The target is a bacterial glycosyltransferase Maf N-terminal domain-containing protein.

Target sequence: MKKKDRIQGKKALFVLGLGLGYQVDALRQRKDGKAKIYAIERYEDVFERAVSTQSWDASIDQDVEFWIGKDLGSVLEHLDEVTKDMAEEDWDIITNQPSIRLDPRYYKTLLRAHRKQRAAKVQADE

Starting minibinder sequence: MSEEELREVRRVIRFLLNYYARKSGRRSRSSRKVRNAVVRVVSEAFDIDEKEIRRIIREELAQ

Modelled complex:
């Protein structure tokens, strides 16, 4: 487990916050070619700015799925839907710190709800 | 807290109760361990005191 890097070998990467989109592009270059990125952004105007900045074409849909402007409960449900039949080591959450600072409640809830340490602690305390 | 924020918090609490009950295998949504896990996440993510979070949990569990 410590030998796998955080990006390679993953089947899914959930990116919390889009910013100007540079992080998504960097992840696309580093990830396993079959891996899917789920880019989560609360604000549609931030998404439009990232699209403009990066000049993404339709090929981005091959390996990136955008969850834009969804309420927090909906994002939690969708993230669980993608990951519930997946091994814990097959996915990870990646943060965009400027986005976290802009809307800490939205992004920190997503991060903290799915920390593998918390889920394991609830299970271990039975 | 606004009406919209309260609705968001309730939906998050409902999800986490179900999620942690499922992750724990045999624990119910009402178990102390599940409720405490939900309180920890919500108190860290929202500016809501623990007493208010536990009140909302009780309402959610009562349907």
């Amino acid at each position: 487990m410590k030998k796998k890097d955080r990006i390679q070998g993953k089947k899914a990467l959930f990116v919390l916050g889009l910013g100007l989109g540079y992080q998504v592009d960097a992840l696309r270059q580093r990830k396993d070619g079959k891996a899917k990125i789920y880019a989560i952004e609360r604000y549609e105007d931030v998404f439009e700015r990232a699209v403009s900045t990066q000049s993404w074409d339709a090929s981005i849909d091959q390996d990136v799925e955008f969850w834009i402007g969804k309420d927090l409960g909906s994002v939690l449900e969708h993230l669980d839907e993608v990951t519930k039949d997946m091994a814990e080591e097959d996915w990870d959450i990646i943060t965009n710190q400027p986005s976290i600072r802009l809307d800490p409640r939205y992004y920190k809830t997503l991060l903290r709800a799915h920390r593998k340490q918390r889920a394991a602690k609830v299970q271990a305390d039975e | 807290m606004s009406e919209e924020e309260l609705r968001e918090v309730r939906r998050v609490i409902r999800f986490l109760l179900n999620y942690y009950a499922r992750k724990s295998g045999r624990r119910s949504r009402s178990s102390r361990k599940v409720r405490n896990a939900v309180v920890r996440v919500v108190s860290e993510a929202f500016d809501i005191d623990e007493k208010e979070i536990r009140r909302i949990i009780r309402e959610e569990l009562a349907q």

All structures and binding outcomes here are computed predictions, not measurements.

The first step, F15L+K23M, gives a poorer predicted binder than the starting design. In the binder's first helix, F15 lies against the target's L76, E77 and D80, whereas the smaller leucine touches only target G73. Methionine at 23 gives up lysine's salt bridge to target E88 and rests against target R115 and R118. The binder shifts, gaining salt bridges elsewhere but losing those from its R11 to target D71 and E77. Either substitution could be responsible, and the starting design remains the reference.

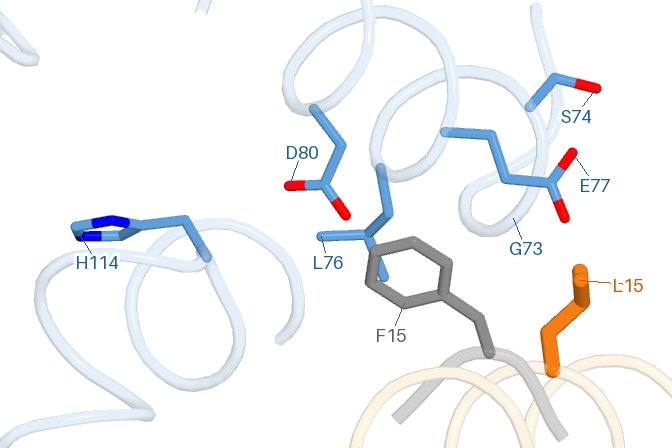
F15L near target G73, L76, E77 and D80, with the old side chain in gray, the new one in orange and target residues in blue. Here and below, any dashes link polar atoms that lie close in one sampled model; only those that persist from model to model count as bonds in the text.

E5L+R27K is predicted to be neutral. Leucine at 5, in the first helix, only grazes target R105, with which the glutamate forms a salt bridge. In the binder's loop, lysine at 27 keeps arginine's contact with target E126 but not its hydrogen bond to the backbone of target D125. Neither polar interaction seems essential in this pose, and the pair is not kept.

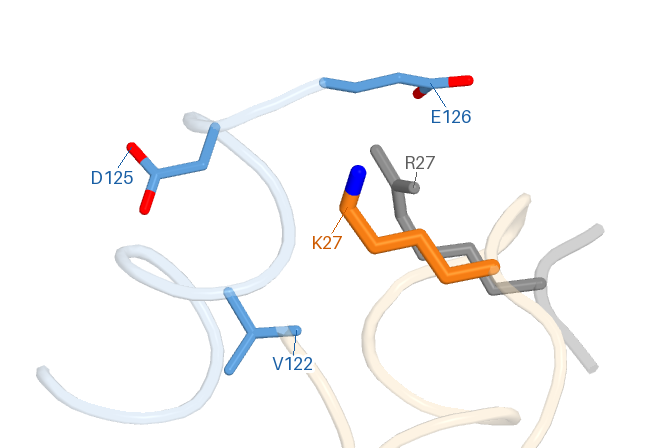
R27K beside target V122, D125 and E126.

R11S+F15Y+E44V is predicted to be strongly beneficial. In the first helix, R11 forms salt bridges with target D71 and E77, while the short serine sits against D71 and hydrogen-bonds to the backbone of target G73. Tyrosine at 15 retains the ring's contacts with target L76, E77 and D80, adds G73, and hydrogen-bonds to target Q117. In the second helix, valine at 44 trades glutamate's salt bridges with target R112 and R118 for packing against target K116, whose long carbon chain can accommodate a nonpolar neighbor.

The binder also repositions. Its E4 pairs with target R42 and its E8 hydrogen-bonds to the backbone of target L72, while its Y20, A45 and F46 lose earlier contacts. Close packing and backbone hydrogen bonds may be worth more here than the surrendered salt bridges, although no single substitution can be credited. This design becomes the reference.

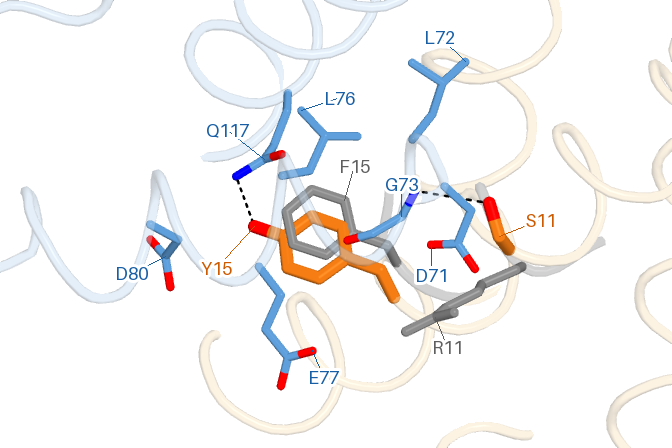
R11S and F15Y with target D71, G73, L76, E77, D80 and Q117.

The next step, Y19R+Y20F, yields a better predicted binder. Both positions are in the first helix. Y19 rests against target D80 and Q117, and arginine turns these contacts into a salt bridge with D80 and a hydrogen bond to Q117. Phenylalanine at 20 loses tyrosine's hydrogen bond to the Q117 backbone but packs more broadly, against target Q117, A120 and V122. Meanwhile, binder Y15 switches its hydrogen bond from Q117 to D80, and binder R22 loses its salt bridge to D80. A positive charge beside the aspartate and a nonpolar ring beside alanine and valine are both plausible gains, and the two are carried forward together.

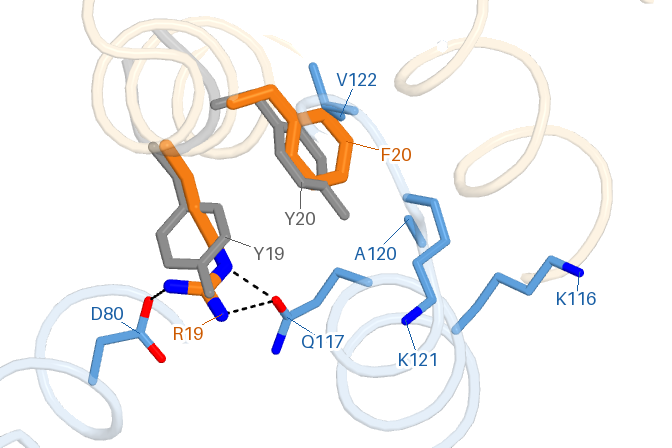
Y19R and Y20F with target D80, Q117, A120 and V122.

R7E is predicted to be deleterious. Neither residue at this first-helix position makes a lasting contact with the target, so the contacts do not explain the result. The reversed charge might act at a distance, or unsettle a stretch of helix already rich in glutamate. R7 stays.

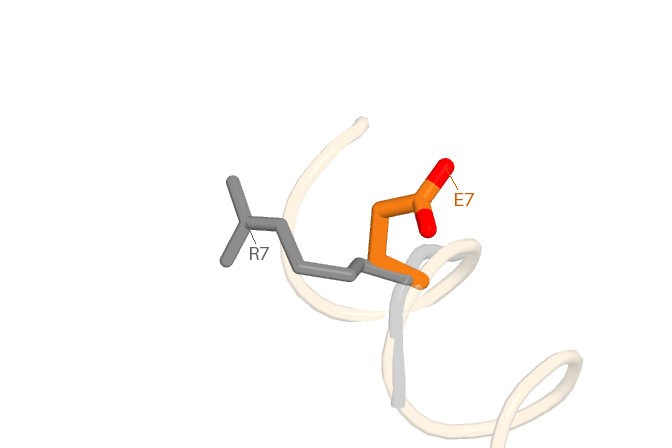
R7E, with no target residue close enough to be drawn.

With V44T, the design is a much poorer predicted binder. Threonine has nearly the shape of valine and still lies against target K116, so the second helix keeps the same partner. The likely difference is chemical: a hydroxyl replaces a methyl group and makes no hydrogen bond to the target in return. This suggests that the contact favors a nonpolar surface, and the reference keeps V44.

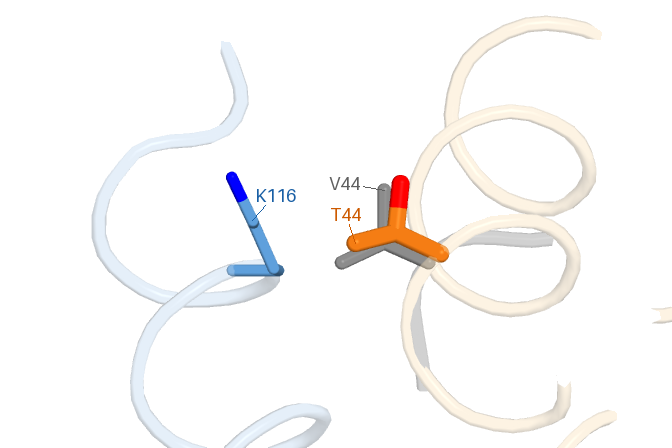
V44T against target K116.

V41S is predicted to be very harmful. V41, about a turn away on the same helix, nestles among target A113, K116 and Q117, and serine holds none of these contacts. The pose shifts, and binder L16, R19 and F20 all lose their interactions with Q117, though binder E8 gains a salt bridge to target R42. The valine appears to seat the second helix in a way that also supports the first, which a small polar side chain may be unable to do. V41 is retained.

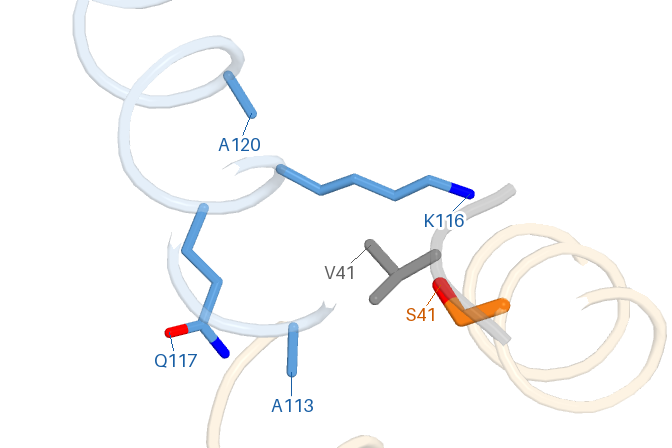
V41S with target A113, K116, Q117 and A120.

The substitution R19N makes for a poorer predicted binder. Arginine reaches from the first helix to form a salt bridge with target D80 and a hydrogen bond with target Q117, whereas the shorter, uncharged asparagine scarcely meets either. Binder K23 picks up a hydrogen bond to Q117, but binder V44 comes away from target K116. Polarity alone seems insufficient at 19 without arginine's reach and charge, and the reference is unchanged.

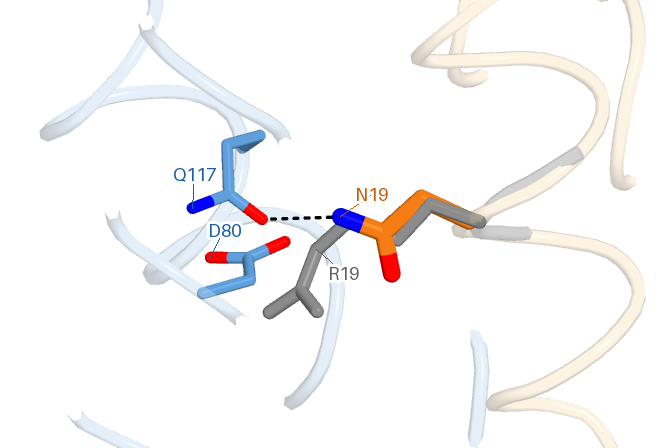
R19N near target D80 and Q117.

V38T is predicted to be helpful. This second-helix position has no persistent contact with the target as either valine or threonine, so the contacts offer no explanation. An effect on how the binder's own helices sit together is possible but unproven. T38 joins the reference.

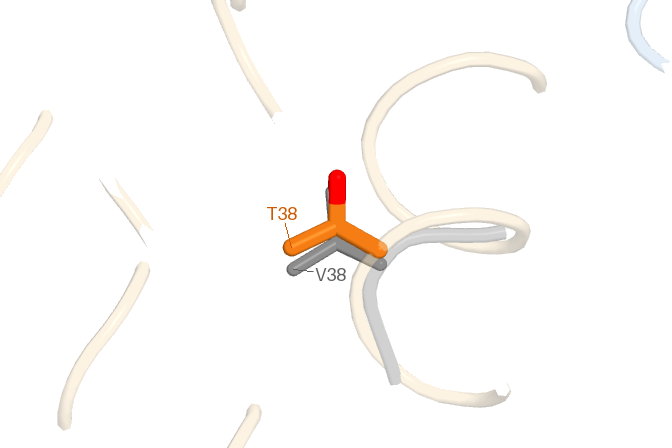
V38T, with no target residue near enough to be shown.

For R40I, the predicted effect is strongly deleterious. R40, in the second helix, only brushes target K116 and K121, and isoleucine makes no stable contact. Binder F46 also loses its packing against target L72. The arginine's slight contacts hardly account for so large an effect, but a hydrophobic, beta-branched replacement might disturb the helix that carries V41, V44 and F46. R40 stays.

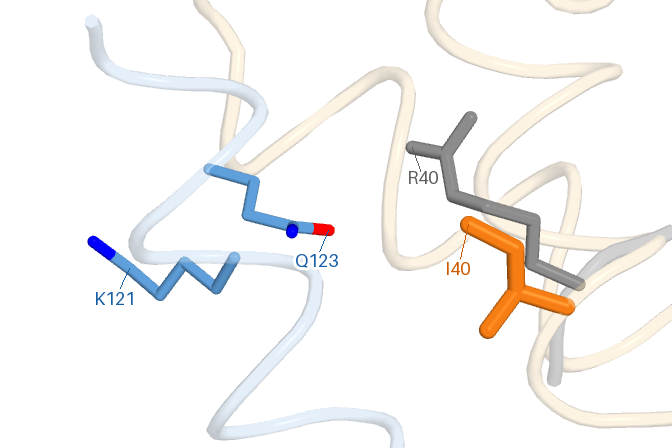
R40I near target K121 and Q123.

Y15L produces a much poorer predicted binder. The tyrosine spreads across target G73, L76, E77 and D80 and hydrogen-bonds to D80. With leucine, the complex has no reliable predicted arrangement, so new contacts cannot be assigned. Leucine lacks both the flat ring and the hydroxyl, and either loss could matter. The result isolates a substitution at 15 and is consistent with the earlier setback from F15L+K23M. The reference keeps Y15.

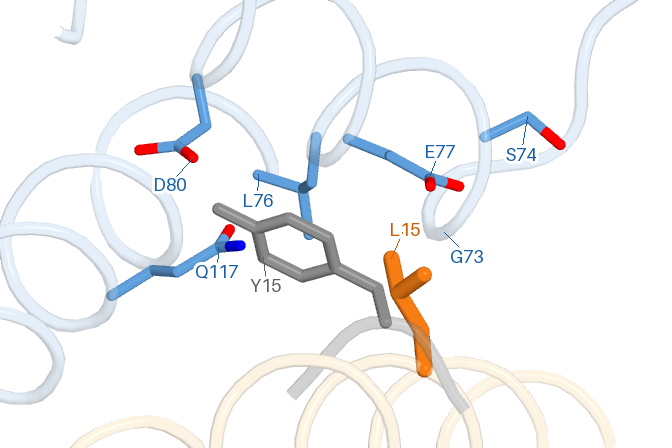
Y15L with target G73, L76, E77 and D80.

A37H is predicted to be harmless, with no clear benefit. Alanine in the second helix barely reaches target V122, while the larger histidine packs against it, and binder R27 gains a salt bridge to target D125. There appears to be room for a bigger side chain at this edge of the interface, but the added contacts bring no evident advantage. The substitution is not carried forward.

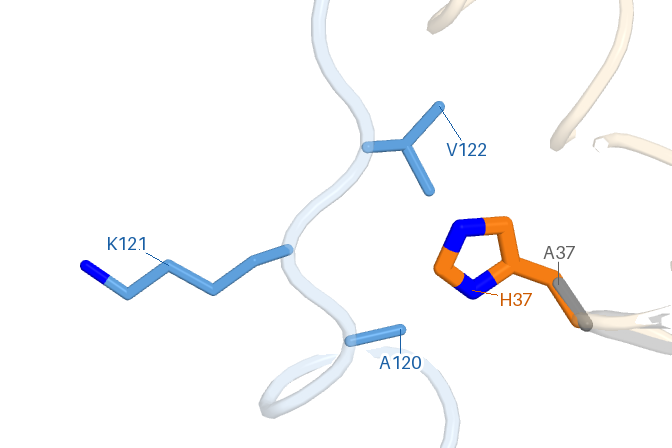
A37H beside target A120, K121 and V122.

The pair E8A+Y15L is predicted to be highly deleterious. In the reference, first-helix E8 lies against target D71 and L72 and hydrogen-bonds to the L72 backbone. Alanine has no polar side chain to offer there, and leucine again removes the tyrosine that meets target D80. The variant cannot be placed on the target with confidence and is dropped. Since Y15L does this on its own, the step says little about position 8.

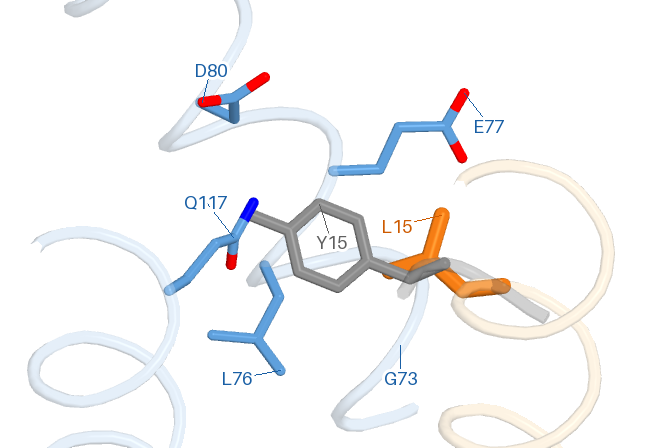
Y15L near target G73, L76, E77, D80 and Q117.

Y15K+S24L+R26N is a far poorer predicted binder than the reference. S24, at the end of the first helix, makes only glancing contact with target V122 and Q123, and R26 in the loop has no regular partner on the target. Lysine at 15 could in principle pair with target E77 or D80, but it cannot supply tyrosine's broad face, and no dependable pose emerges. Losing Y15 is the likeliest cause, though the other substitutions are not separately tested. None is kept.

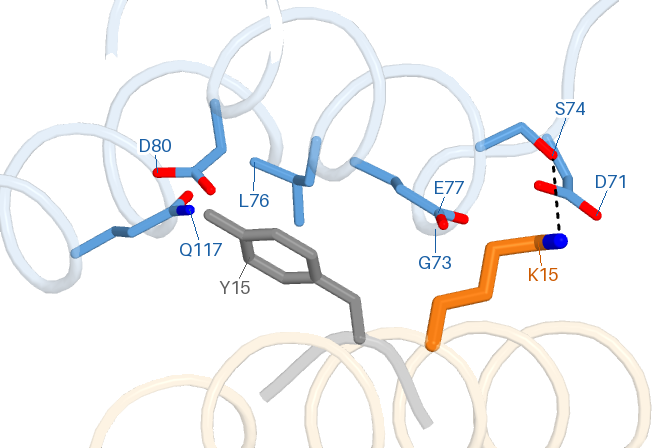
Y15K with target G73, L76, E77 and D80.

E5D+Y15W+L16Y is predicted to be very harmful. All three lie in the first helix, where E5 forms a salt bridge with target R105, Y15 hydrogen-bonds to target D80, and L16 packs against target Q117. The variant's placement is too uncertain to describe. Aspartate shortens the reach at 5, tryptophan is bulkier than tyrosine and lacks its hydroxyl, and tyrosine adds more bulk at 16. Crowding is plausible, but the step cannot show that tryptophan alone is at fault. The reference stands.

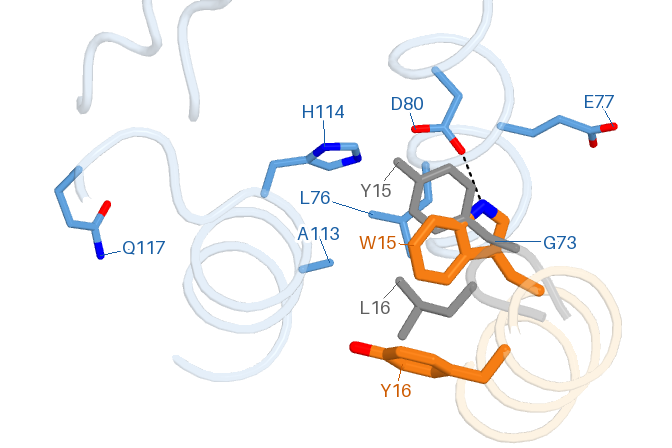
Y15W and L16Y with target L76, E77, D80, A113, H114 and Q117.

Predicted binding is also much poorer with Y15N, which leaves no trustworthy pose. Asparagine can form hydrogen bonds, but it is probably too short to cover target G73, L76 and E77 while reaching D80. Taken with Y15L, this suggests that a smaller side chain, whether polar or nonpolar, does not stand in for the tyrosine. Y15 remains.

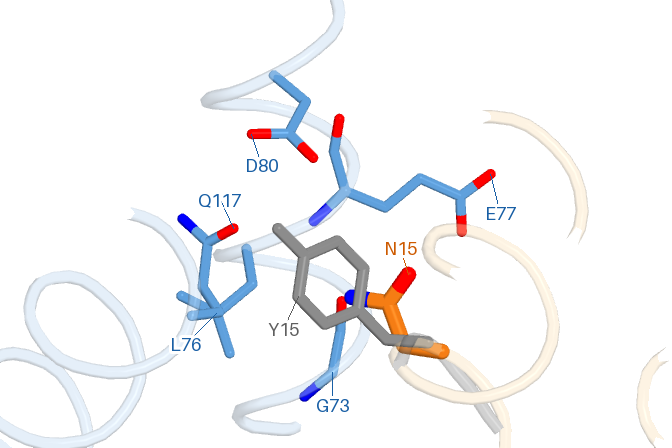
Y15N laid onto the reference pose, with target G73, L76, E77 and D80.

Y15R+A37L is predicted to be strongly deleterious. Arginine offers length and a charge complementary to target E77 and D80, and leucine enlarges a second-helix residue that only skims target V122, yet the complex has no convincing arrangement. The tolerance of histidine at 37 points toward the loss of Y15 as the cause, although A37L is not tested alone. Neither substitution is adopted.

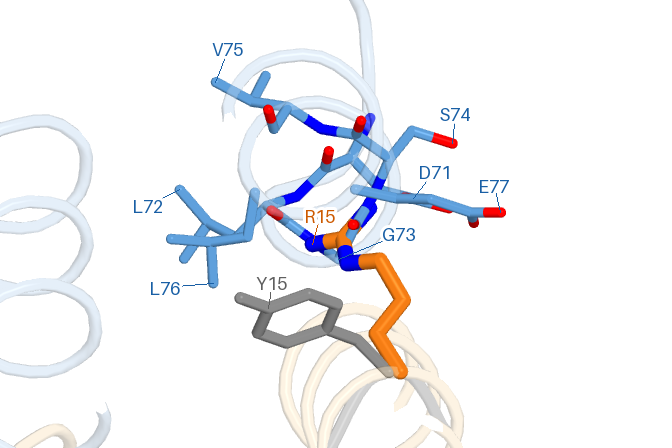
Y15R laid onto the reference pose, near target D71, G73, L76 and E77.

The best design overall is the reference reached with V38T, which carries R11S+F15Y+Y19R+Y20F+V38T+E44V. It is a far better predicted binder than the starting design, and its interface is modelled with confidence.

Final sequence: MSEEELREVRSVIRYLLNRFARKSGRRSRSSRKVRNATVRVVSVAFDIDEKEIRRIIREELAQ

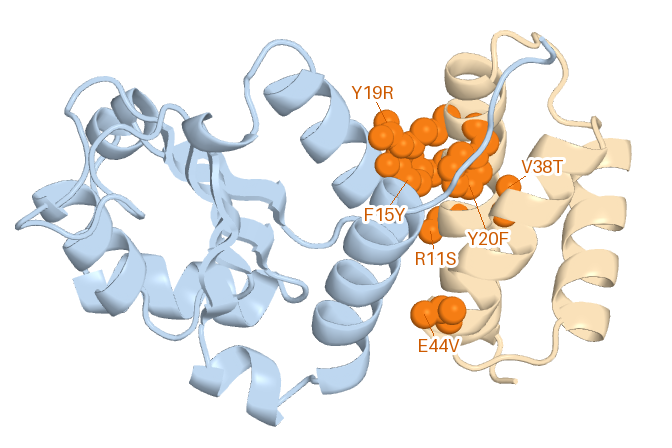
The whole final complex, with the target in pale blue, the binder in pale orange and side chains that differ from the start as orange spheres.

The predictions favor a first helix with tyrosine at 15, covering target G73, L76 and E77 and hydrogen-bonding to D80. Every variant that replaces this tyrosine fares much worse. They also favor a long, positive side chain at 19, bridging target D80 and Q117. A small polar residue at 11 near the target's G73 backbone and phenylalanine at 20 against target A120 and V122 belong to the preferred design, though each is supported only in combination. Binder E4, E5, E8, V12 and L16 complete this face, with their individual importance unresolved.

On the second helix, the predictions favor nonpolar side chains at 41 and 44, against target A113, K116 and Q117, with binder A45 and F46 extending the packing to target R112, T109 and L72. They also prefer R7, T38 and R40 to the alternatives tried, for reasons the contacts leave unclear, while histidine at 37 is merely tolerated. The changes they most clearly disfavor are replacing Y15, putting a hydroxyl at 41 or 44, and placing isoleucine at 40, with lesser penalties for asparagine at 19 and glutamate at 7.